User: The target is the S8 family serine peptidase from Chishuiella sp.

Target sequence: MKKIFILSAIIFGLFSCSTNKKTKEKQLTENKDLNYVKNSLIINYDPEIGNEELLKQIEKYGAKIDYKYENFNSVAITIPENKKLEDAEKFFKNVKGVSLISKNYIMKLD

Starting minibinder: DDDEKELQGYLNLFLKKKGNIYLLMIELYSSGILRISAYNDKTQEYVGSKEFTYDPENIKVKDFKKPEVLRKFVAKKIKEAGKEILKNQ

Predicted structure:
């Protein structure tokens, strides 16, 4: 955490003297628009199979259900801080009924 | 059989506008149809949708089962659709 913060500050400071404002602004906007929620996944499931096994495995994994989007056959979860996001992705991919797993991407419209 | 045919890729994404959060459903079908639908996150109420059309031959060769491939492919369409769907929000 602290090292990542320091690295981000250094990168920000180093590029303050940009040689191409247009390219810099485009890159910064795209980077800000492509963030995702740390330790969160969106899991989609096949509605014909349902989400019953998925919900059991979420609880068993120790993850928190942030929201159930029943109209979209998806569940947003937060995994425990002591577990890696990539490991959670691999675990939930094998759960019966799961059709897709993605990071919880956020885009800002200004 | 269907105009949309088989789902080739699917992605959920949150949009933030003026303190409100919207869930986008992004669906790419084998027919070349890209559908982007928006829902209010708190109420789950449908806000609107927008469709785009690609040449089906251009989507057959990509692995859209990987969410990052789909997101990059349609990134500009996501932003365009979001602005249009949410213009009255």
């Amino acid at each position: 955490m602290k090292k990542i913060f320091i690295l981000s500050a250094i990168i920000f400071g180093l590029f303050s003297c940009s040689t191409n404002k247009k390219t810099k602004e485009k890159q910064l906007t795209e980077n800000k628009d492509l963030n995702y929620v740390k330790n969160s996944l969106i899991i989609n499931y096949d509605p014909e199979i349902g989400n019953e096994e998925l919900l059991k495995q979420i609880e068993k994994y120790g993850a928190k259900i942030d929201y159930k989007y029943e109209n979209f056959n998806s569940v947003a979860i937060t995994i425990p801080e002591n577990k890696k996001l990539e490991d959670a992705e691999k675990f939930f991919k094998n759960v019966k009924g799961v059709s897709l797993i993605s990071k919880n991407y956020i885009m800002k419209l200004d | 059989d269907d105009d949309e045919k088989e789902l080739q890729g699917y992605l959920n994404l949150f949009l933030k506008k003026k303190g409100n959060i919207y869930l986008l459903m992004i669906e790419l079908y084998s027919s070349g149809i890209l559908r982007i639908s928006a829902y209010n996150d708190k109420t789950q109420e449908y806000v609107g949708s927008k469709e785009f059309t690609y040449d089906p031959e251009n989507i057959k060769v990509k692995d859209f089962k990987k969410p990052e491939v789909l997101r990059k492919f349609v990134a500009k369409k996501i932003k365009e659709a979001g602005k249009e769907i949410l213009k009255n929000q």

Advisor: All structures and changes in binding described here are predictions, not measurements.

User: What happens to binding in the candidate with L23V and D41M?

Advisor: It likely goes down. In the parent, the best design so far, Leu23 rests against the target's Tyr69 and Phe72, and Asp41 hydrogen-bonds to that tyrosine. The candidate has no reliable pose. Valine's shorter reach or the loss of the carboxylate could be responsible.

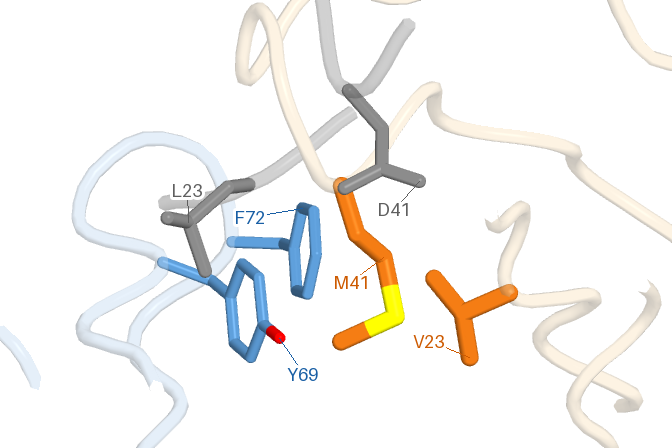
L23V and D41M, with old side chains in gray, new ones in orange, and target Tyr69 and Phe72 in blue. These views use one predicted model apiece and draw its polar contacts as dashes; the description keeps to bonds found in a majority of the models.

User: Hypothetically, would K83Q make binding worse or better?

Advisor: Neither, by prediction, so the parent stays. Lys83, on the binder's helix, only grazes target Leu109, which suggests little to lose, although the candidate cannot be placed with confidence.

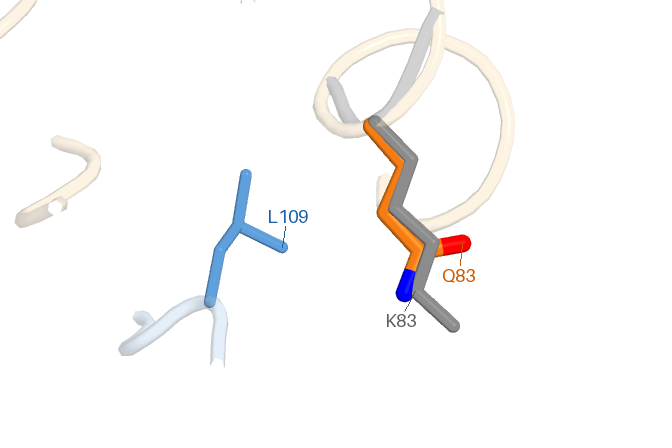
K83Q beside target Leu109.

User: Is it true that L13G with E51D would leave binding unaffected?

Advisor: No, predicted binding drops. Leu13, in the binder's first strand, lies against target Tyr105, while binder Glu51 has no lasting contact. No dependable pose emerges. Glycine may cost both packing and strand rigidity, but its effect is not isolated.

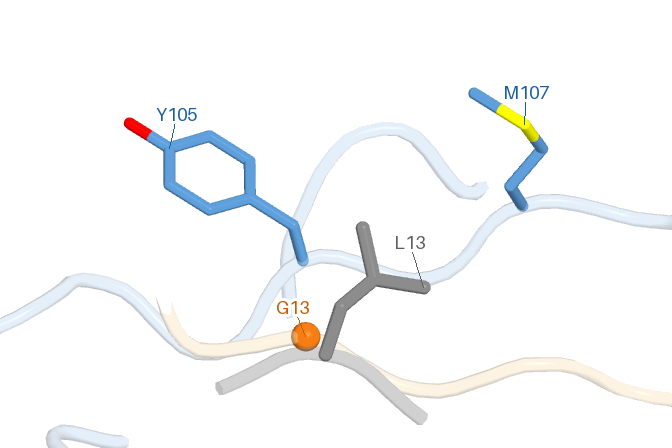
L13G near target Tyr105 and Met107.

User: What happens to binding with L15F?

Advisor: It likely falls. The parent's Leu15 sits against target Met107 and Leu109. The candidate's placement is uncertain, but an aromatic ring may be too bulky there.

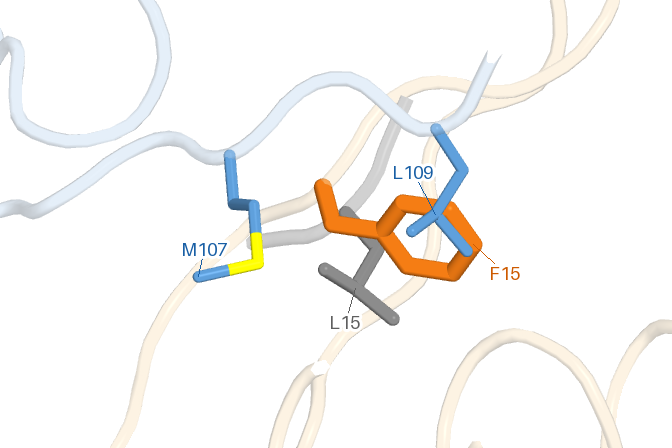
L15F beside target Met107 and Leu109.

User: Would L15W with K16M make binding worse or better?

Advisor: Worse, as modelled. Next to Leu15, the binder's Lys16 forms backbone hydrogen bonds with target Met107 and Leu109 and leans on target Lys108. Methionine could keep such bonds, so tryptophan's bulk is a plausible cause, though there is no trustworthy pose and either mutation could contribute.

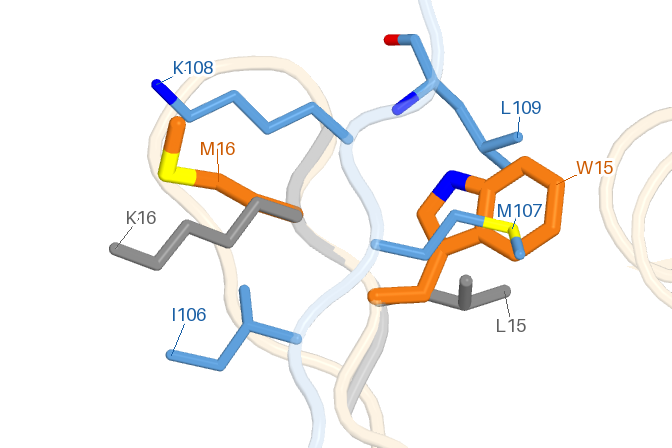
L15W and K16M along target Ile106 through Leu109.

User: Would L13M with A75E leave binding unaffected?

Advisor: No, computed binding rises sharply, and this candidate becomes the parent. Met13 keeps leucine's contact with target Tyr105. Glu75 brushes target Asn31, Leu34 and Met107, where alanine had no steady partner. The binder shifts, bringing its Lys79 onto target Met107 and taking its Leu11 off Tyr105. The helix may be better seated, but neither mutation can be credited alone.

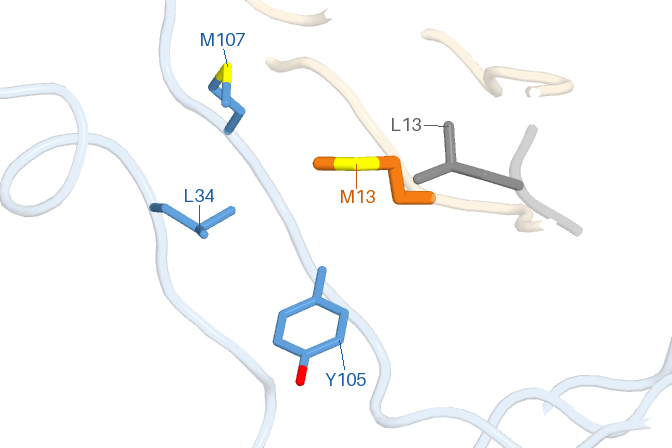
L13M among target Leu34, Tyr105 and Met107.

User: What happens in the candidate with N12S and L23Q?

Advisor: Binding likely weakens. Asn12's hydrogen bond to target Asn44 disappears, and in the shifted pose serine only skims target Ser102. Gln23 still meets target Tyr69 and Phe72, though its polar amide may suit those rings less than leucine does.

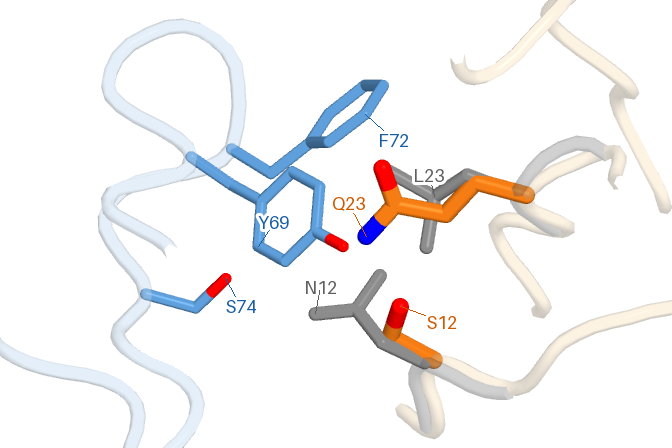
N12S and L23Q near target Tyr69, Phe72 and Ser74.

User: Would E75P make this a worse binder or a better one?

Advisor: Far worse, by prediction, with no reliable pose. Glu75's light contacts with target Asn31, Leu34 and Met107 hardly explain so large a loss. Proline lacks a backbone amide hydrogen and probably disrupts the helix.

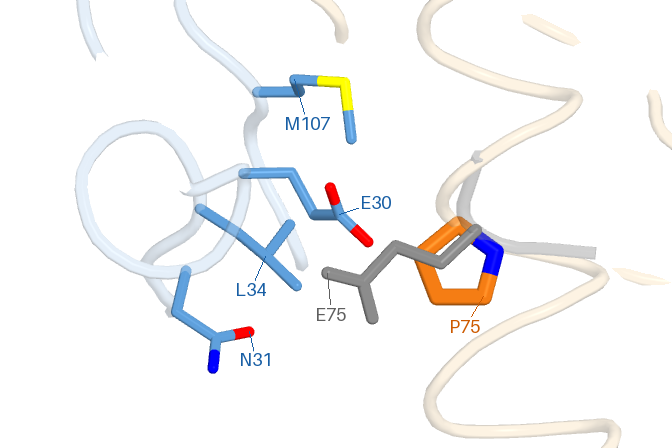
E75P near target Asn31, Leu34 and Met107.

User: Is binding unaffected by Y10M with F14L?

Advisor: No, it is expected to drop. Met10 retains tyrosine's contact with target Asn44 and adds Leu100. Leu14 keeps the backbone bonds to target Tyr105 and Met107 and the contact with Ile106, but loses phenylalanine's contacts with Ile42 and Asn104. Losing either aromatic ring may outweigh the contacts gained.

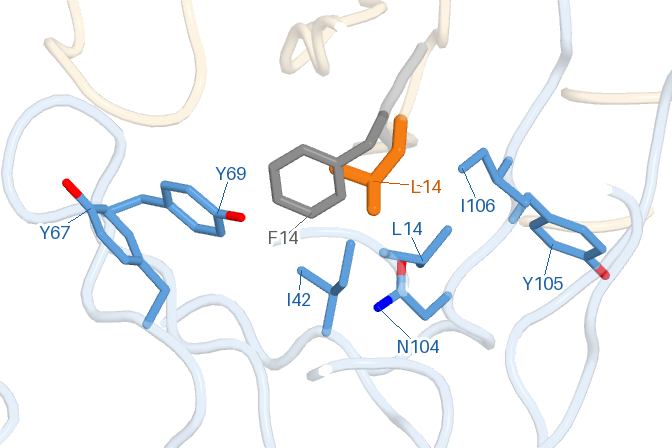
F14L among target Ile42, Asn104, Tyr105 and Ile106.

User: What happens to binding with R71K and E75R?

Advisor: It likely drops steeply. The parent's Arg71 lies against target Leu34 and Tyr105, a helical turn from binder Glu75. Lysine lacks arginine's broad, flat tip, and E75R reverses a charge. Either could matter, but the candidate's pose is too uncertain to tell.

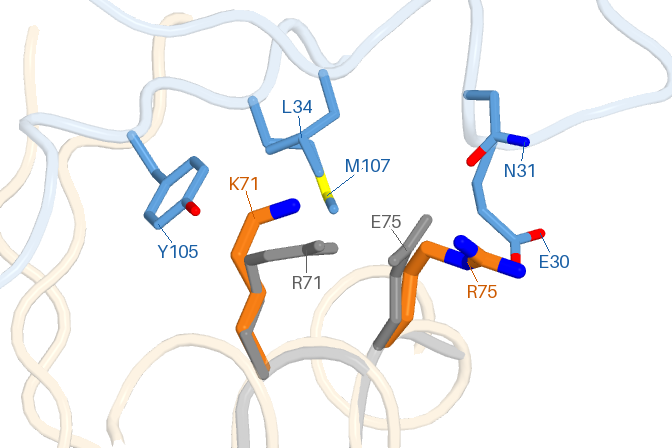
R71K and E75R near target Leu34, Tyr105 and Met107.

User: Hypothetically, is binding worse or better with M13I and D41F?

Advisor: Much worse, as computed, and without a settled pose. In the parent, Met13 meets target Tyr105 and Asp41 just reaches target Tyr69. Branched isoleucine may fit less well than flexible methionine, or the binder's loop may tolerate a large hydrophobic residue poorly, as the D41M candidate also hints.

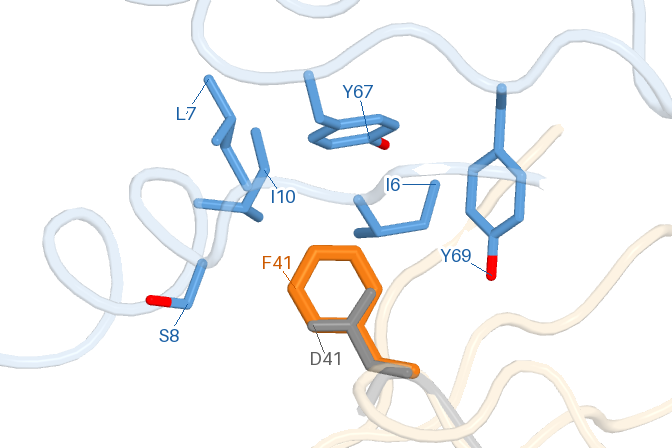
D41F near target Tyr67 and Tyr69.

User: Is it true that F14N would leave binding unaffected?

Advisor: Yes, predicted binding is essentially unchanged, and the parent keeps Phe14. Asparagine trades packing against target Ile42 and Asn104 for a hydrogen bond to Asn104. Although the binder shifts, the contact with target Ile106 and the backbone bonds to Tyr105 and Met107 persist. The new bond may compensate for the ring.

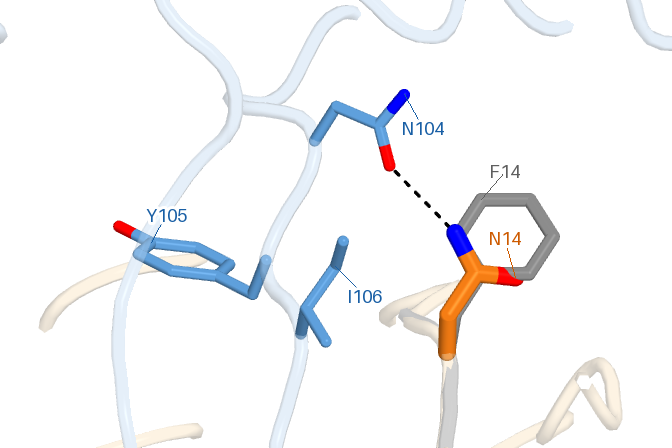
F14N beside target Asn104, Tyr105 and Ile106.

User: What happens with L15I and K76R?

Advisor: Binding likely falls a long way. Ile15 touches target Met107 and Leu109 as leucine does, and Arg76 grazes target Asn20, where lysine had no stable contact. The binder moves, and its Glu68 loses a hydrogen bond to target Tyr105. F14N loses that bond harmlessly, however, so the contacts leave this result unexplained.

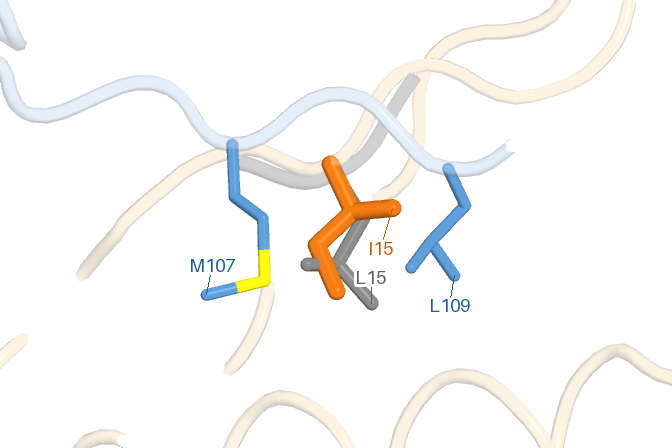
L15I beside target Met107 and Leu109.

User: Would N12R make binding worse or better?

Advisor: Far worse, in the prediction. Arginine gives up the hydrogen bond to target Asn44, instead lying against Phe72 and bonding to its backbone and to Ser74. The binder shifts, and its Leu15 leaves target Leu109. Accommodating a long, charged side chain may cost more than the new bonds repay.

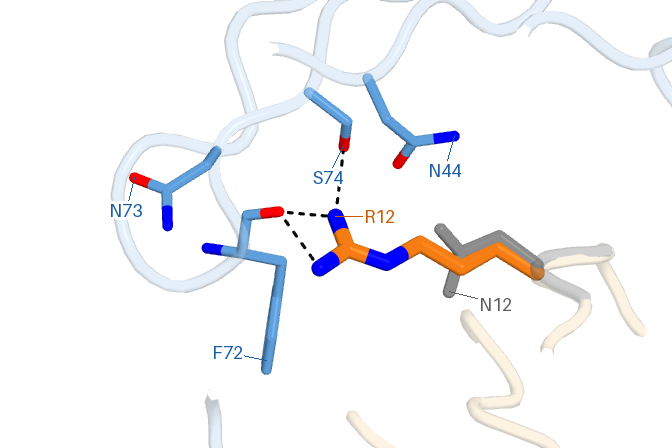
N12R among target Asn44, Phe72 and Ser74.

User: Would N12L leave binding unaffected?

Advisor: No, modelled binding rises greatly, making this the new parent. Leucine also gives up target Asn44 for Phe72, but brings no charge, so a compact hydrophobic group seems to suit that ring. As the pose adjusts, binder Leu11 regains target Tyr105, and binder Glu75 settles against target Leu34.

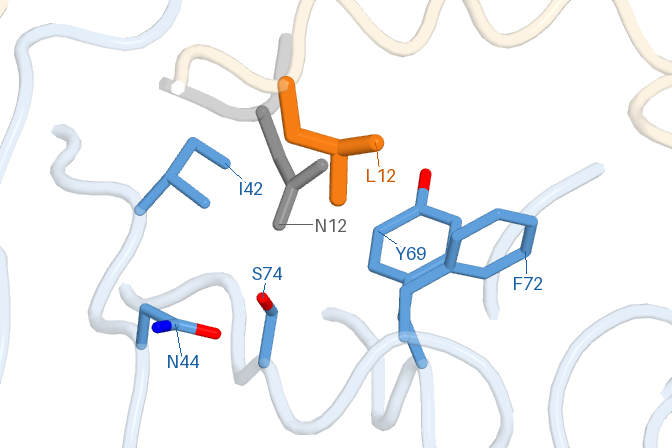
N12L among target Ile42, Asn44 and Phe72.

User: What happens to binding with Y10I and Q44W?

Advisor: It likely declines sharply. Tyr10 rests on target Leu100, which isoleucine scarcely reaches. In a binder loop, Trp44 replaces glutamine's hydrogen bond to target Tyr67 with packing against Tyr67 and Tyr69. The binder moves, and its Leu11 leaves target Tyr105. Either lost packing or added bulk could be to blame.

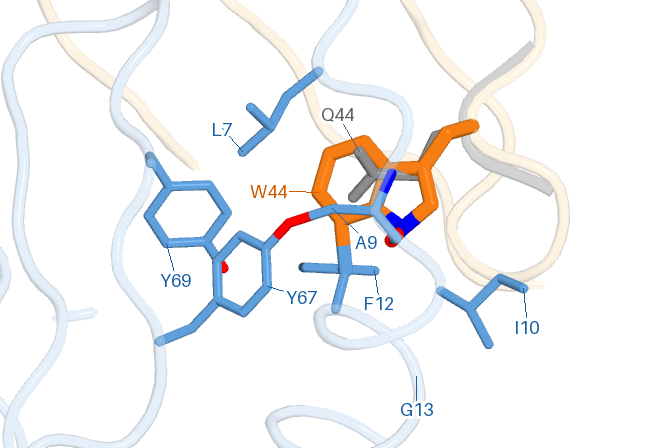
Q44W near target Tyr67 and Tyr69.

User: Would D2P with L15A make binding worse or better?

Advisor: Better, by prediction, and both mutations pass into the parent. Position 2 has no steady contact before or after. Leu15 lay against target Met107, whereas Ala15 meets Leu109. In the shifted pose, binder Met13 reaches Met107, and binder Lys17 and Lys18 engage target Asp110, the latter through a backbone hydrogen bond. A small side chain may let the strand lie closer, though proline's contribution cannot be excluded.

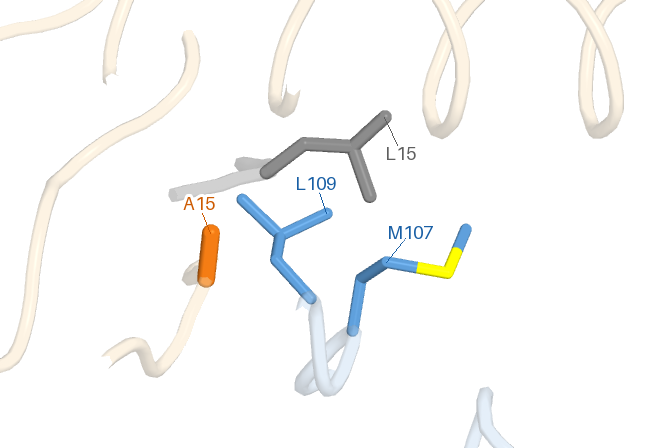
L15A beside target Met107 and Leu109.

User: Is binding unaffected by E27D?

Advisor: Yes, essentially, as computed, so the parent stands. Neither acid makes a lasting target contact from this spot in the binder's second strand, which probably explains the indifference.

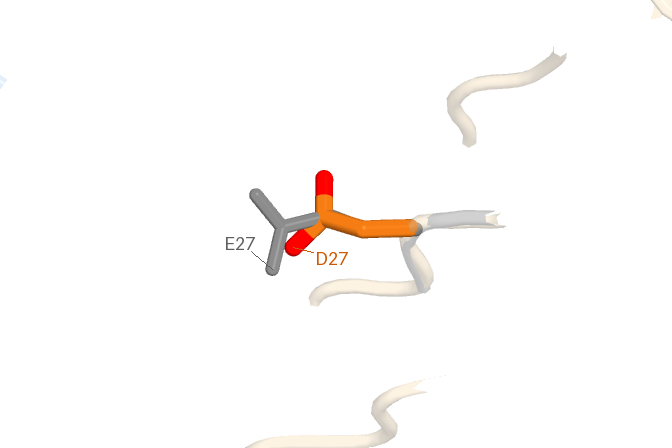
E27D, with no target residue close enough to draw.

User: What happens to binding with Y46F?

Advisor: It likely stays put, and the parent is retained. The pose shifts, but neither ring engages the target steadily from this loop, so the hydroxyl appears dispensable.

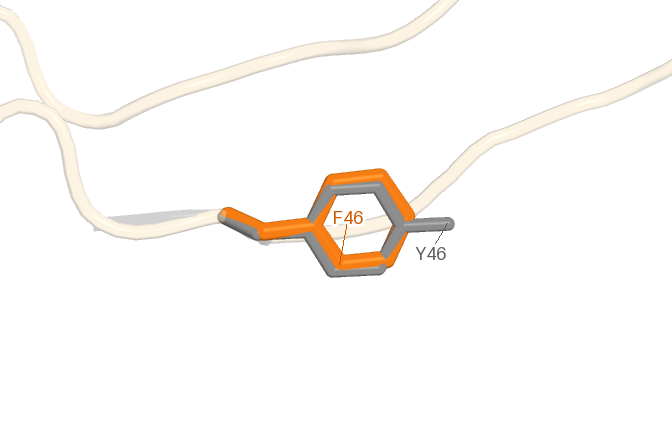
Y46F, with no target residue near enough to show.

User: Which design is best overall?

Advisor: The one carrying D2P, N12L, L13M, L15A and A75E. It has a confidently modelled interface and is predicted to bind far better than the starting design.

Final sequence: DPDEKELQGYLLMFAKKKGNIYLLMIELYSSGILRISAYNDKTQEYVGSKEFTYDPENIKVKDFKKPEVLRKFVEKKIKEAGKEILKNQ

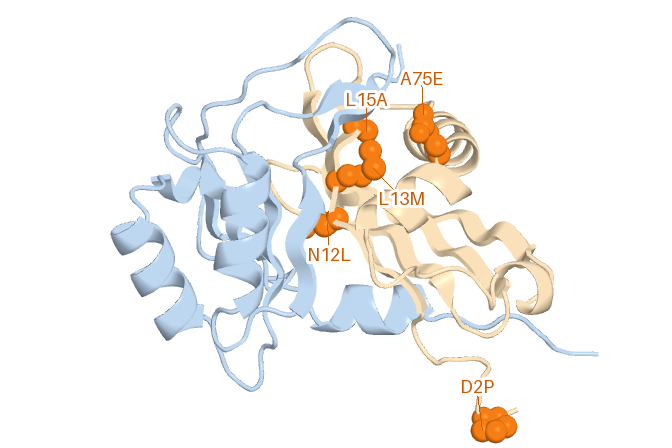
The final complex, with the target in pale blue, the binder in pale orange and the mutated side chains as orange spheres.

User: What does this target want from a binder?

Advisor: The predictions favor a strand that pairs with the target's Tyr105, Met107 and Leu109 through the backbone of binder positions 14 and 16, and continues to target Asp110. Along it, they favor leucine at 12 against target Phe72 and accept phenylalanine or asparagine at 14. On the evidence of paired mutations, they also prefer tyrosine at 10, flexible methionine at 13 and small alanine at 15.

The favored design covers target Phe72 with Leu23, Met25 and Tyr39, and keeps polar Asp41 and Gln44 for hydrogen bonds to target Tyr69 and Asn71. Its helix sets Arg71 and Glu75 against target Leu34 and Ile78 against target Met107, while its Lys79 forms a salt bridge with target Asp33.

The predictions argue against arginine at binder position 12, aromatic bulk at 15 and proline at 75. Less certainly, since these came in pairs, they disfavor glycine or isoleucine at 13, isoleucine at 15, smaller or polar residues at 23, large hydrophobic residues at 41 or 44, and lysine at 71 with arginine at 75.